# Reading the N-terminal strands of TusE

A lone proline sits in the loop joining two strands at the N terminus of sulfurtransferase TusE from Desulfosarcina ovata. This stretch is the target site for a 93-residue minibinder. Every complex here is a computer model, and every binding outcome is a prediction rather than a measurement.

Target sequence: MVLSINSSGPKRIVKRIDGRDIVFDRDGYLLDPLMWSEAVALFLAREAGLETLSEAHWRVLRFVRSYYLEEGKEPINHRIKLGTGMSIQEIQALFPDGMARGVKRLAGLPKPKGCGG

Starting binder: DETFTFTVGGKTLTVPSKNVDEVLVVDENGNYKLIFIVKKLSAEQKKLLEAIVKAAGDLAKIIKEGKNSLKIVFPAVDKKDADKPKATITYTQ

Predicted structure:
Amino acid sequence: MVLSINSSGPKRIVKRIDGRDIVFDRDGYLLDPLMWSEAVALFLAREAGLETLSEAHWRVLRFVRSYYLEEGKEPINHRIKLGTGMSIQEIQALFPDGMARGVKRLAGLPKPKGCGG
Amino acid sequence: DETFTFTVGGKTLTVPSKNVDEVLVVDENGNYKLIFIVKKLSAEQKKLLEAIVKAAGDLAKIIKEGKNSLKIVFPAVDKKDADKPKATITYTQ
């Protein structure tokens, strides 16, 4: 007997994080940025190969998250440098997937339009 | 132009992908399942899909039925296939 399913891949991914069902798009971004929590950030960090998040990691993530909540948009890199006191090179050394997927995604920011892709 | 195809024992249903909502579920133990919500089924298509799922045995089950829809779970999806953008799941006897 042959069971065969031909699929273009899932449109949504549901993961159980800290007792909650958290929904991501197929690129790993939160569908609802307001569902973010530090548990979500830790979960995403572990998937990216960061076993724990240091004080330096949290300084970056908390700045980016607070900026997004207050301003309604993502901070540009210059703003992140000023707000954290860290160079972009220092931040990139902390986050292996870079500024968009490694920082902004972990801070629960929405998927960047076009040029953030 | 993209389609979903369900095949068991020589019975095949093909539907447009736009009528299928596919969801990957990862539980707290890391187990993977796929859920398909198939919509806009004619009465004949629904009966055929029900027969296909019944023939699949433990590999798939209907977890919700609507007049023109079925919600089907595949509860034992292999991790290596679960997060790819395109999947074919084939079981042979």
């Amino acid at each position: 007997m042959v069971l065969s399913i031909n699929s273009s891949g899932p449109k949504r991914i549901v993961k159980r994080i800290d007792g909650r069902d958290i929904v991501f798009d197929r690129d790993g971004y939160l569908l609802d940025p307001l569902m973010w929590s530090e548990a979500v950030a830790l979960f995403l960090a572990r998937e990216a190969g960061l076993e724990t998040l240091s004080e330096a990691h949290w300084r970056v993530l908390r700045f980016v998250r607070s900026y997004y909540l207050e301003e309604g948009k993502e901070p540009i890199n210059h703003r992140i440098k000023l707000g954290t006191g860290m160079s972009i090179q220092e931040i990139q050394a902390l986050f292996p997937d870079g500024m968009a997927r490694g920082v902004k995604r972990l801070a629960g920011l929405p998927k960047p339009k076009g040029c953030g892709g | 132009d993209e389609t979903f195809t369900f095949t068991v024992g020589g019975k095949t249903l093909t539907v447009p992908s736009k009528n299928v909502d596919e969801v990957l579920v990862v539980d707290e133990n890391g187990n993977y399942k796929l859920i398909f919500i198939v919509k806009k089924l004619s009465a004949e298509q629904k009966k055929l899909l029900e027969a296909i799922v019944k023939a699949a045995g433990d590999l798939a089950k209907i977890i919700k039925e609507g007049k023109n829809s079925l919600k089907i779970v595949f509860p034992a999806v292999d991790k290596k296939d679960a997060d790819k953008p395109k999947a074919t799941i084939t079981y042979t006897q």

In the starting model, binder strands 1 and 7 form backbone hydrogen bonds with the target's first strand, while strand 3 pairs with its second. Mutations are always in the binder, and each variant is compared with the parent sequence, the best design up to that point.

## The paired strands

What happens with T5S in strand 1 and T92V in strand 7?

Prediction: this variant is expected to be a much stronger binder, and it becomes the parent sequence. S5 keeps threonine's backbone hydrogen bond to target N6, and position 92 only grazes target M1 and V2, before and after. Valine suits strands, but the contacts neither explain the gain nor single out a mutation.

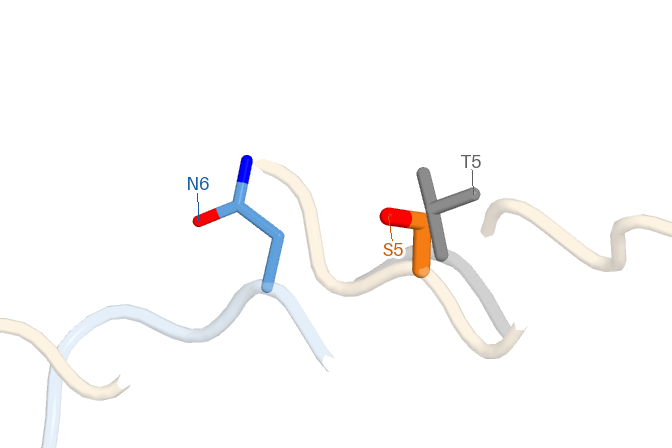
T5S beside target N6, with the old side chain gray, the new one orange and target residues blue. The close-ups each come from a single predicted structure, whose polar contacts are dashed; the discussion ignores those that don't recur across predictions.

How do E22P and L24A, both in strand 3, fare?

Prediction: a much weaker binder is expected, with no reliable placement on the target. In the parent, E22 hydrogen-bonds to target S7 and K11, while L24 rests against P10 and I13. Proline lacks a backbone NH and alanine offers little nonpolar surface, so either could be responsible.

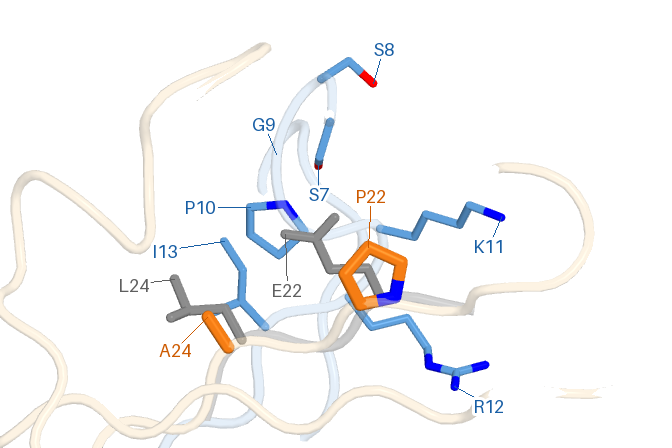
E22P and L24A with target S7 through I13.

And L24I together with A87W in strand 7?

Prediction: this pair is expected to make a far weaker binder, and its position is uncertain. Isoleucine branches closer to the backbone than leucine, which may spoil the fit against target P10 and I13. Alternatively, tryptophan may crowd A87's backbone pairing with target S7.

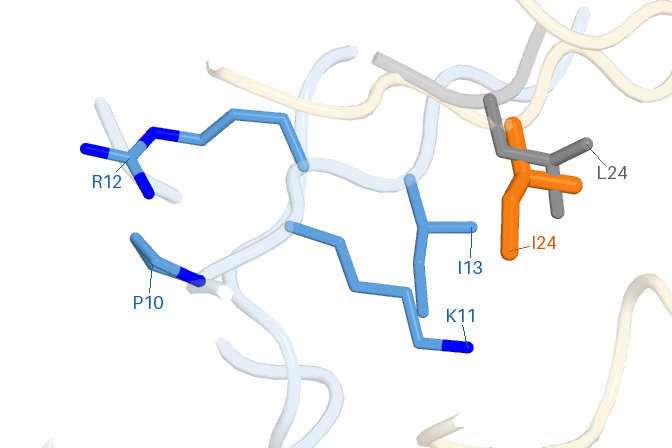
L24I with target P10, K11, R12 and I13.

What about V8M in strand 1 with L34F in strand 4?

Prediction: the expected result is a much weaker binder with no dependable docked structure. In the parent, V8 nestles against target M1 and L3, and L34 skims P10. Both replacements are larger and may not fit, though their effects cannot be separated.

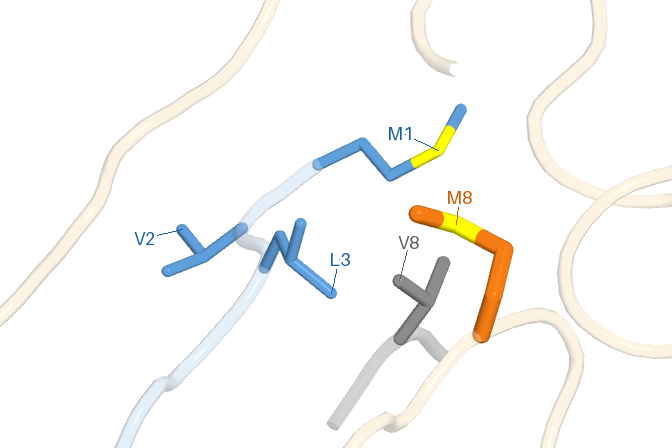
V8M with target M1, V2 and L3.

## Around the proline loop

What does F4D do in strand 1?

Prediction: it is expected to give a stronger binder and is carried forward. Phenylalanine lies against target I5 and S7, whereas aspartate keeps only S7. Lost contact hardly explains a gain, but a small polar side chain may suit the serine-rich surroundings better.

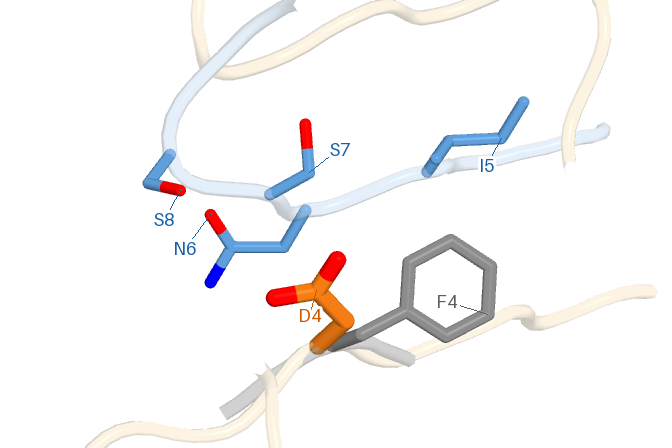
F4D with target I5, N6, S7 and S8.

Suppose D4Y is combined with E22D?

Prediction: the variant is expected to be a much weaker binder. Y4 adds a hydrogen bond to target S8. The shorter D22 gives up target S7, G9, P10 and K11 for a salt bridge with R12, which binder D21 loses. Binder V26 also stops pairing with target R16, suggesting a disturbed strand 3.

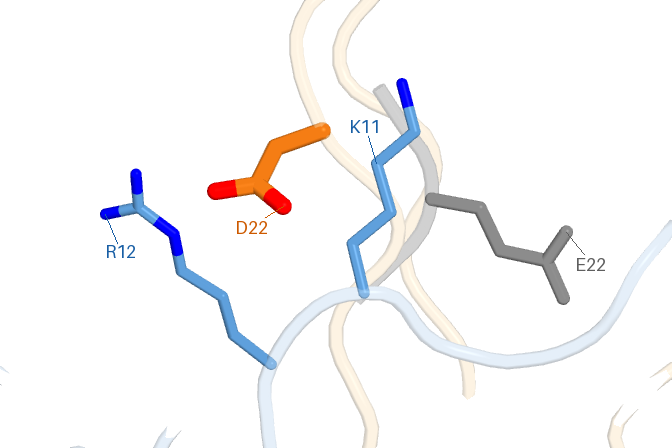
E22D with target K11 and R12, the old binder overlaid on the new pose.

How about K33Y in strand 4 with P85K in a loop?

Prediction: a stronger binder is expected, and both mutations join the parent sequence. Position 33 has no persistent target contact in either form. K85 brushes target S8, G9 and R26, where proline made no lasting contact, and binder F36 now reaches S7. These modest changes leave the cause unclear.

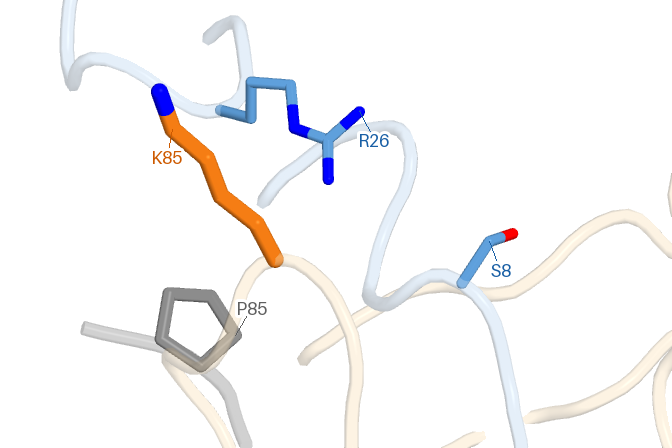
P85K with target S8 and R26, the old binder overlaid on the new pose.

## The rim and outlying positions

What follows from the loop mutation G57K?

Prediction: it is expected to be about as strong a binder, so the parent stays. Lysine leans on target M1, which glycine only grazed, and binder A56 meets L3. Extra contact at this end brings no evident benefit.

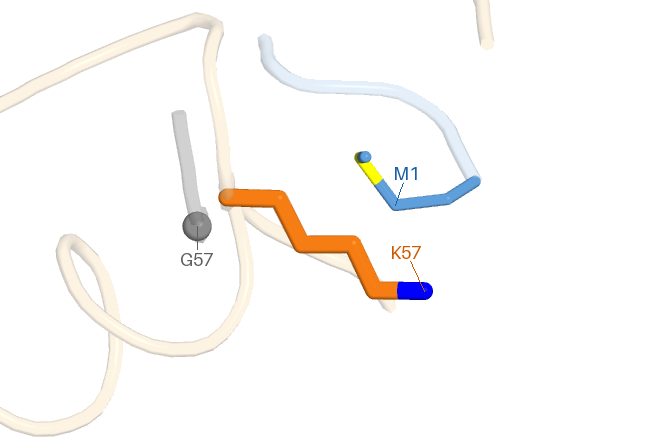
G57K beside target M1.

What do V26E in strand 3 and T88E in strand 7 do?

Prediction: expected binding is essentially unchanged, and neither is kept. E26 retains backbone bonds to target V14 and R16, but loses valine's contact with K15 and approaches the like-charged target E47. E88 loses threonine's hydrogen bond to target N6. The preserved backbone pairing may matter more than these side chains.

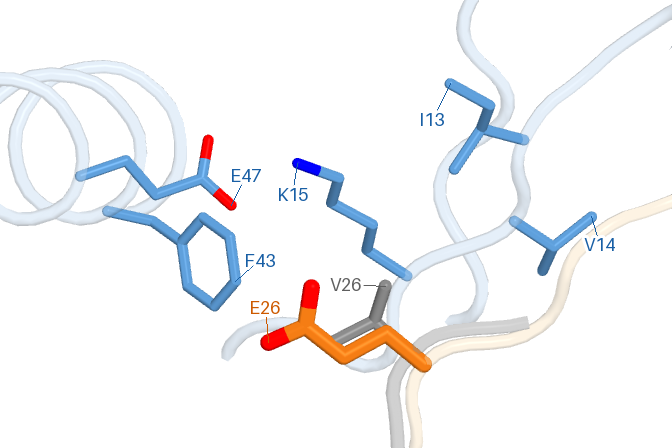
V26E with target I13, V14, K15, F43 and E47.

And K64S in strand 5?

Prediction: this is expected to be a comparable binder, and the parent stands. Neither lysine nor serine engages the target steadily, consistent with a position outside the interface.

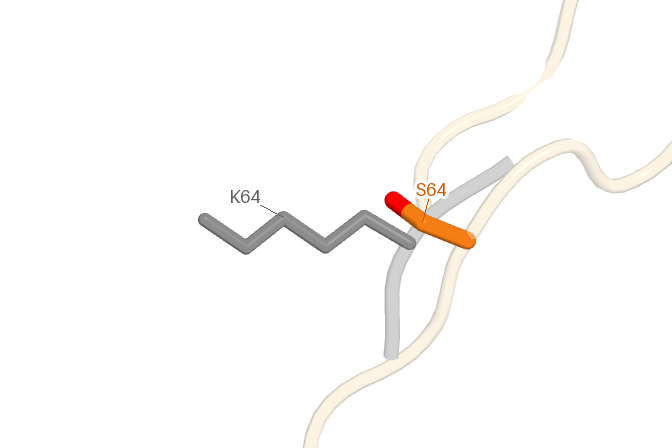
K64S, with no target residue near enough to draw.

What happens with V20A in strand 3 and E28I in the following loop?

Prediction: together they are expected to produce a far weaker binder. V20's light touch on target K11 disappears, as does E28's contact with R16, an arginine better matched chemically to glutamate than isoleucine. The binder shifts: strand 1 loses contacts with target I5, N6 and S7, while binder residues 12 to 14 reach target R16 and D21. Either mutation could drive this.

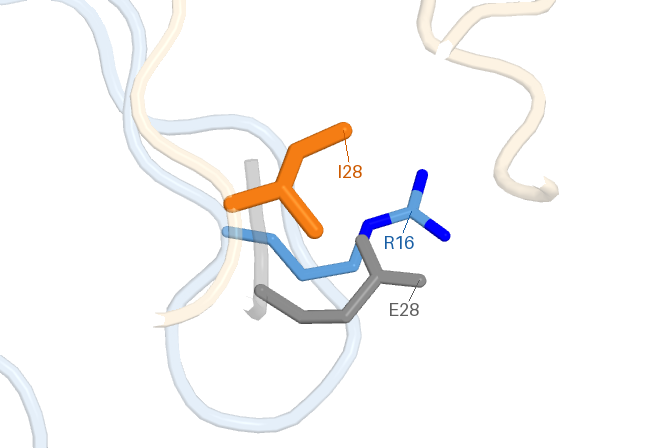
E28I beside target R16.

How do D27G in strand 3 and the loop mutation L59A compare?

Prediction: a weaker binder is expected. Position 27 only skims target R16 either way. L59 covers target M1 and L3, whereas alanine scarcely reaches L3. Lost nonpolar cover is a plausible cause, though glycine may also loosen the strand.

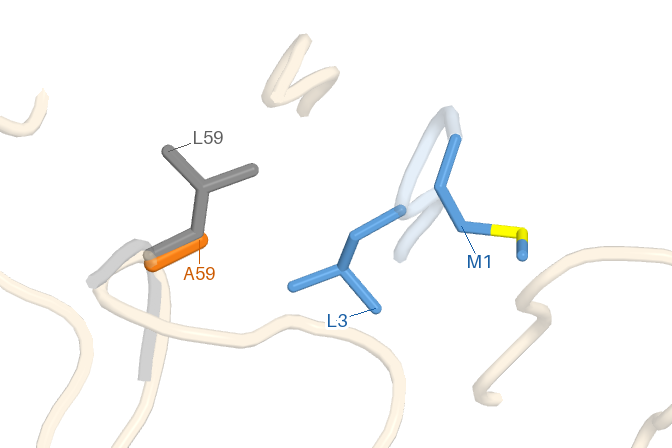
L59A with target M1 and L3.

## The loop and the second target strand

What does D4Y do by itself?

Prediction: it is expected to be a weaker binder. Tyrosine keeps the contact with target S7 and adds hydrogen bonds to S8, G9 and K11, while binder F36 loses S7. More hydrogen bonds need not help. Since aspartate also outperforms phenylalanine, this position seems to prefer a small or acidic residue to a ring.

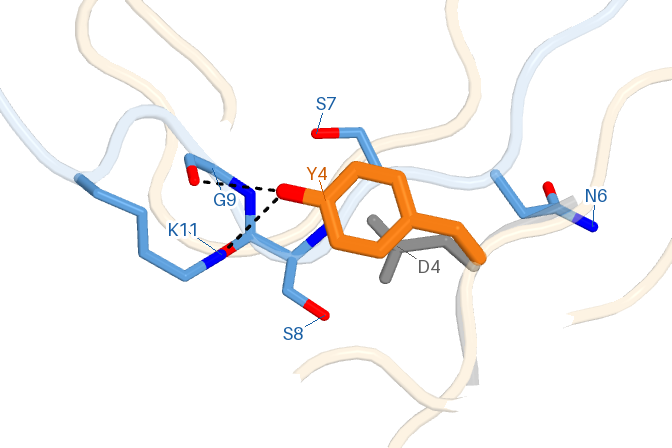
D4Y with target N6, S7, S8, G9 and K11.

What about V23I in strand 3?

Prediction: an equally strong binder, roughly, is expected, and the parent is retained. Valine touches target R12 and V14, isoleucine only R12. Both are branched strand-formers, which may explain the tolerance.

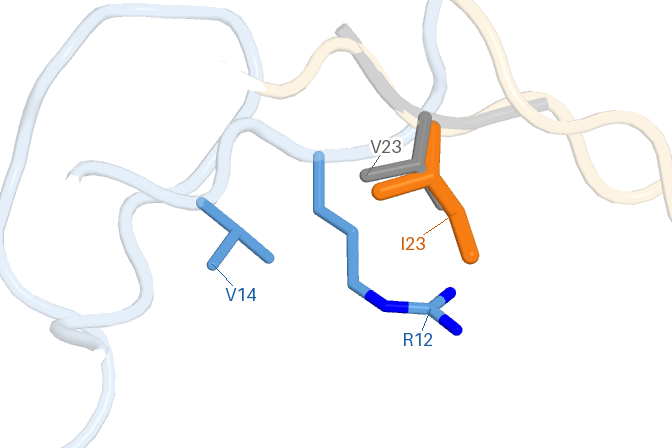
V23I with target R12 and V14.

How does E22I fare alongside A87P?

Prediction: the combination is expected to be a weaker binder. I22 keeps contact with target G9 and P10 and the backbone bond to K11, but loses glutamate's hydrogen bonds to S7 and G9. P87 still pairs with target S7. The missing polar bonds may be the cost, although proline's effect is not isolated.

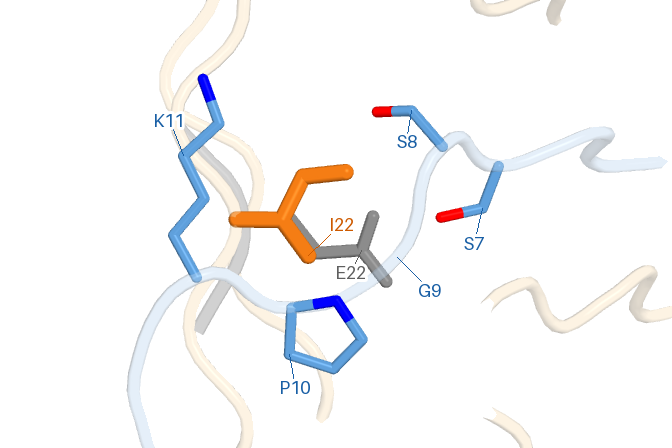
E22I with target S7 through K11.

What comes of L24R with Y91L in strand 7?

Prediction: a much weaker binder is expected. R24 still meets target P10 and I13, L91 still meets L3, and both keep their backbone bonds. The contacts offer little explanation, but a charge on that nonpolar patch, or the loss of tyrosine's ring, could be costly.

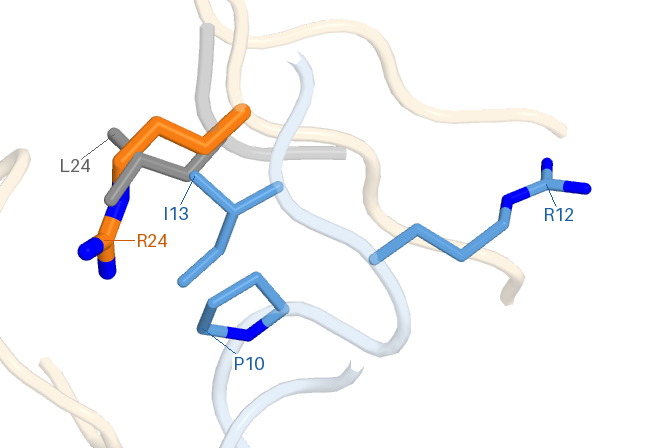
L24R with target P10, R12 and I13.

And L24D alone?

Prediction: this single mutation is expected to make a far weaker binder. Aspartate loses leucine's contacts with target P10 and I13 and its backbone bonds to R12 and V14. Binder V26 lets go of R16 too. Leucine's nonpolar fit apparently helps hold the strands together.

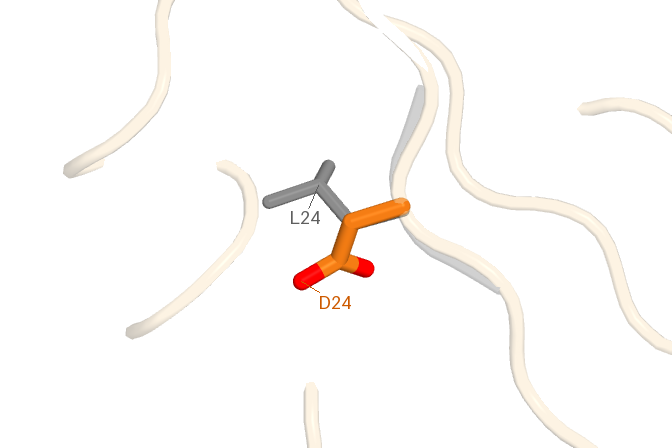
L24D, the old binder overlaid on the new pose, with no target residue near enough to draw.

What about L24E with the loop mutation K84V?

Prediction: the variant is expected to be a much weaker binder. E24 preserves leucine's contacts and backbone bonds, while V84 loses lysine's slight touch on target P10. A charge against target P10 and I13 may again be the problem, though K84V could contribute.

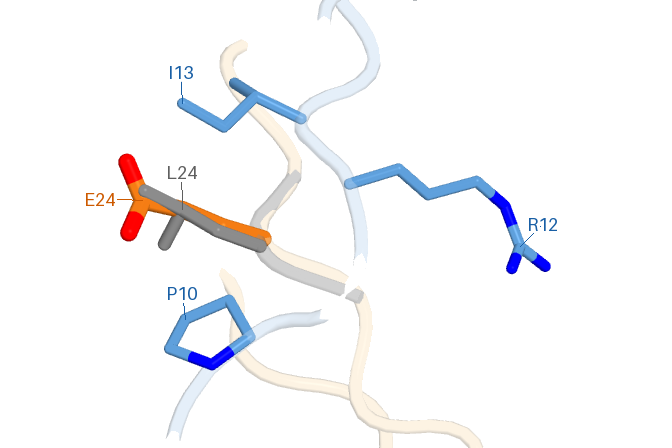
L24E with target P10, R12 and I13.

## What the target wants

The best design carries F4D, T5S, K33Y, P85K and T92V. It is expected to be a much stronger binder than the start, and its interface is modelled with confidence.

Final binder: DETDSFTVGGKTLTVPSKNVDEVLVVDENGNYYLIFIVKKLSAEQKKLLEAIVKAAGDLAKIIKEGKNSLKIVFPAVDKKDADKKKATITYVQ

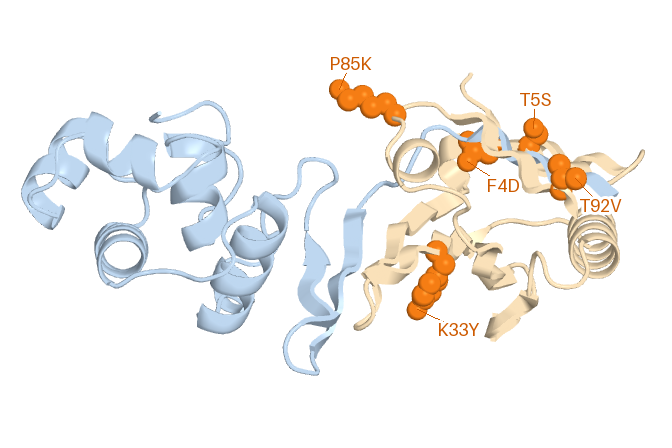
The final complex, with the target pale blue, the binder pale orange and side chains that differ from the start as orange spheres.

The predictions favor continuous backbone pairing: binder positions 5, 7, 87, 89, 91 and 93 along target M1 to S7, and 22, 24 and 26 along K11 to R16. They favor leucine at 24 against target P10 and I13, since every variant replacing it falls far behind, although only L24D isolates the position. Nonpolar binder residues F6, V8, F36, L59, F74 and Y91 cover the target's M1, L3 and I5.

Near the loop, the models prefer aspartate at binder position 4 and, less certainly, glutamate at 22, with binder D21 forming a salt bridge to target R12. Positions 23, 57 and 64 tolerate the substitutions tried. The predictions argue against aromatic rings at 4 and charge at 24. On the weaker evidence of paired mutations, they also discourage shrinking L59, removing E28's charge, enlarging V8 or A87, and placing proline in the pairing strands.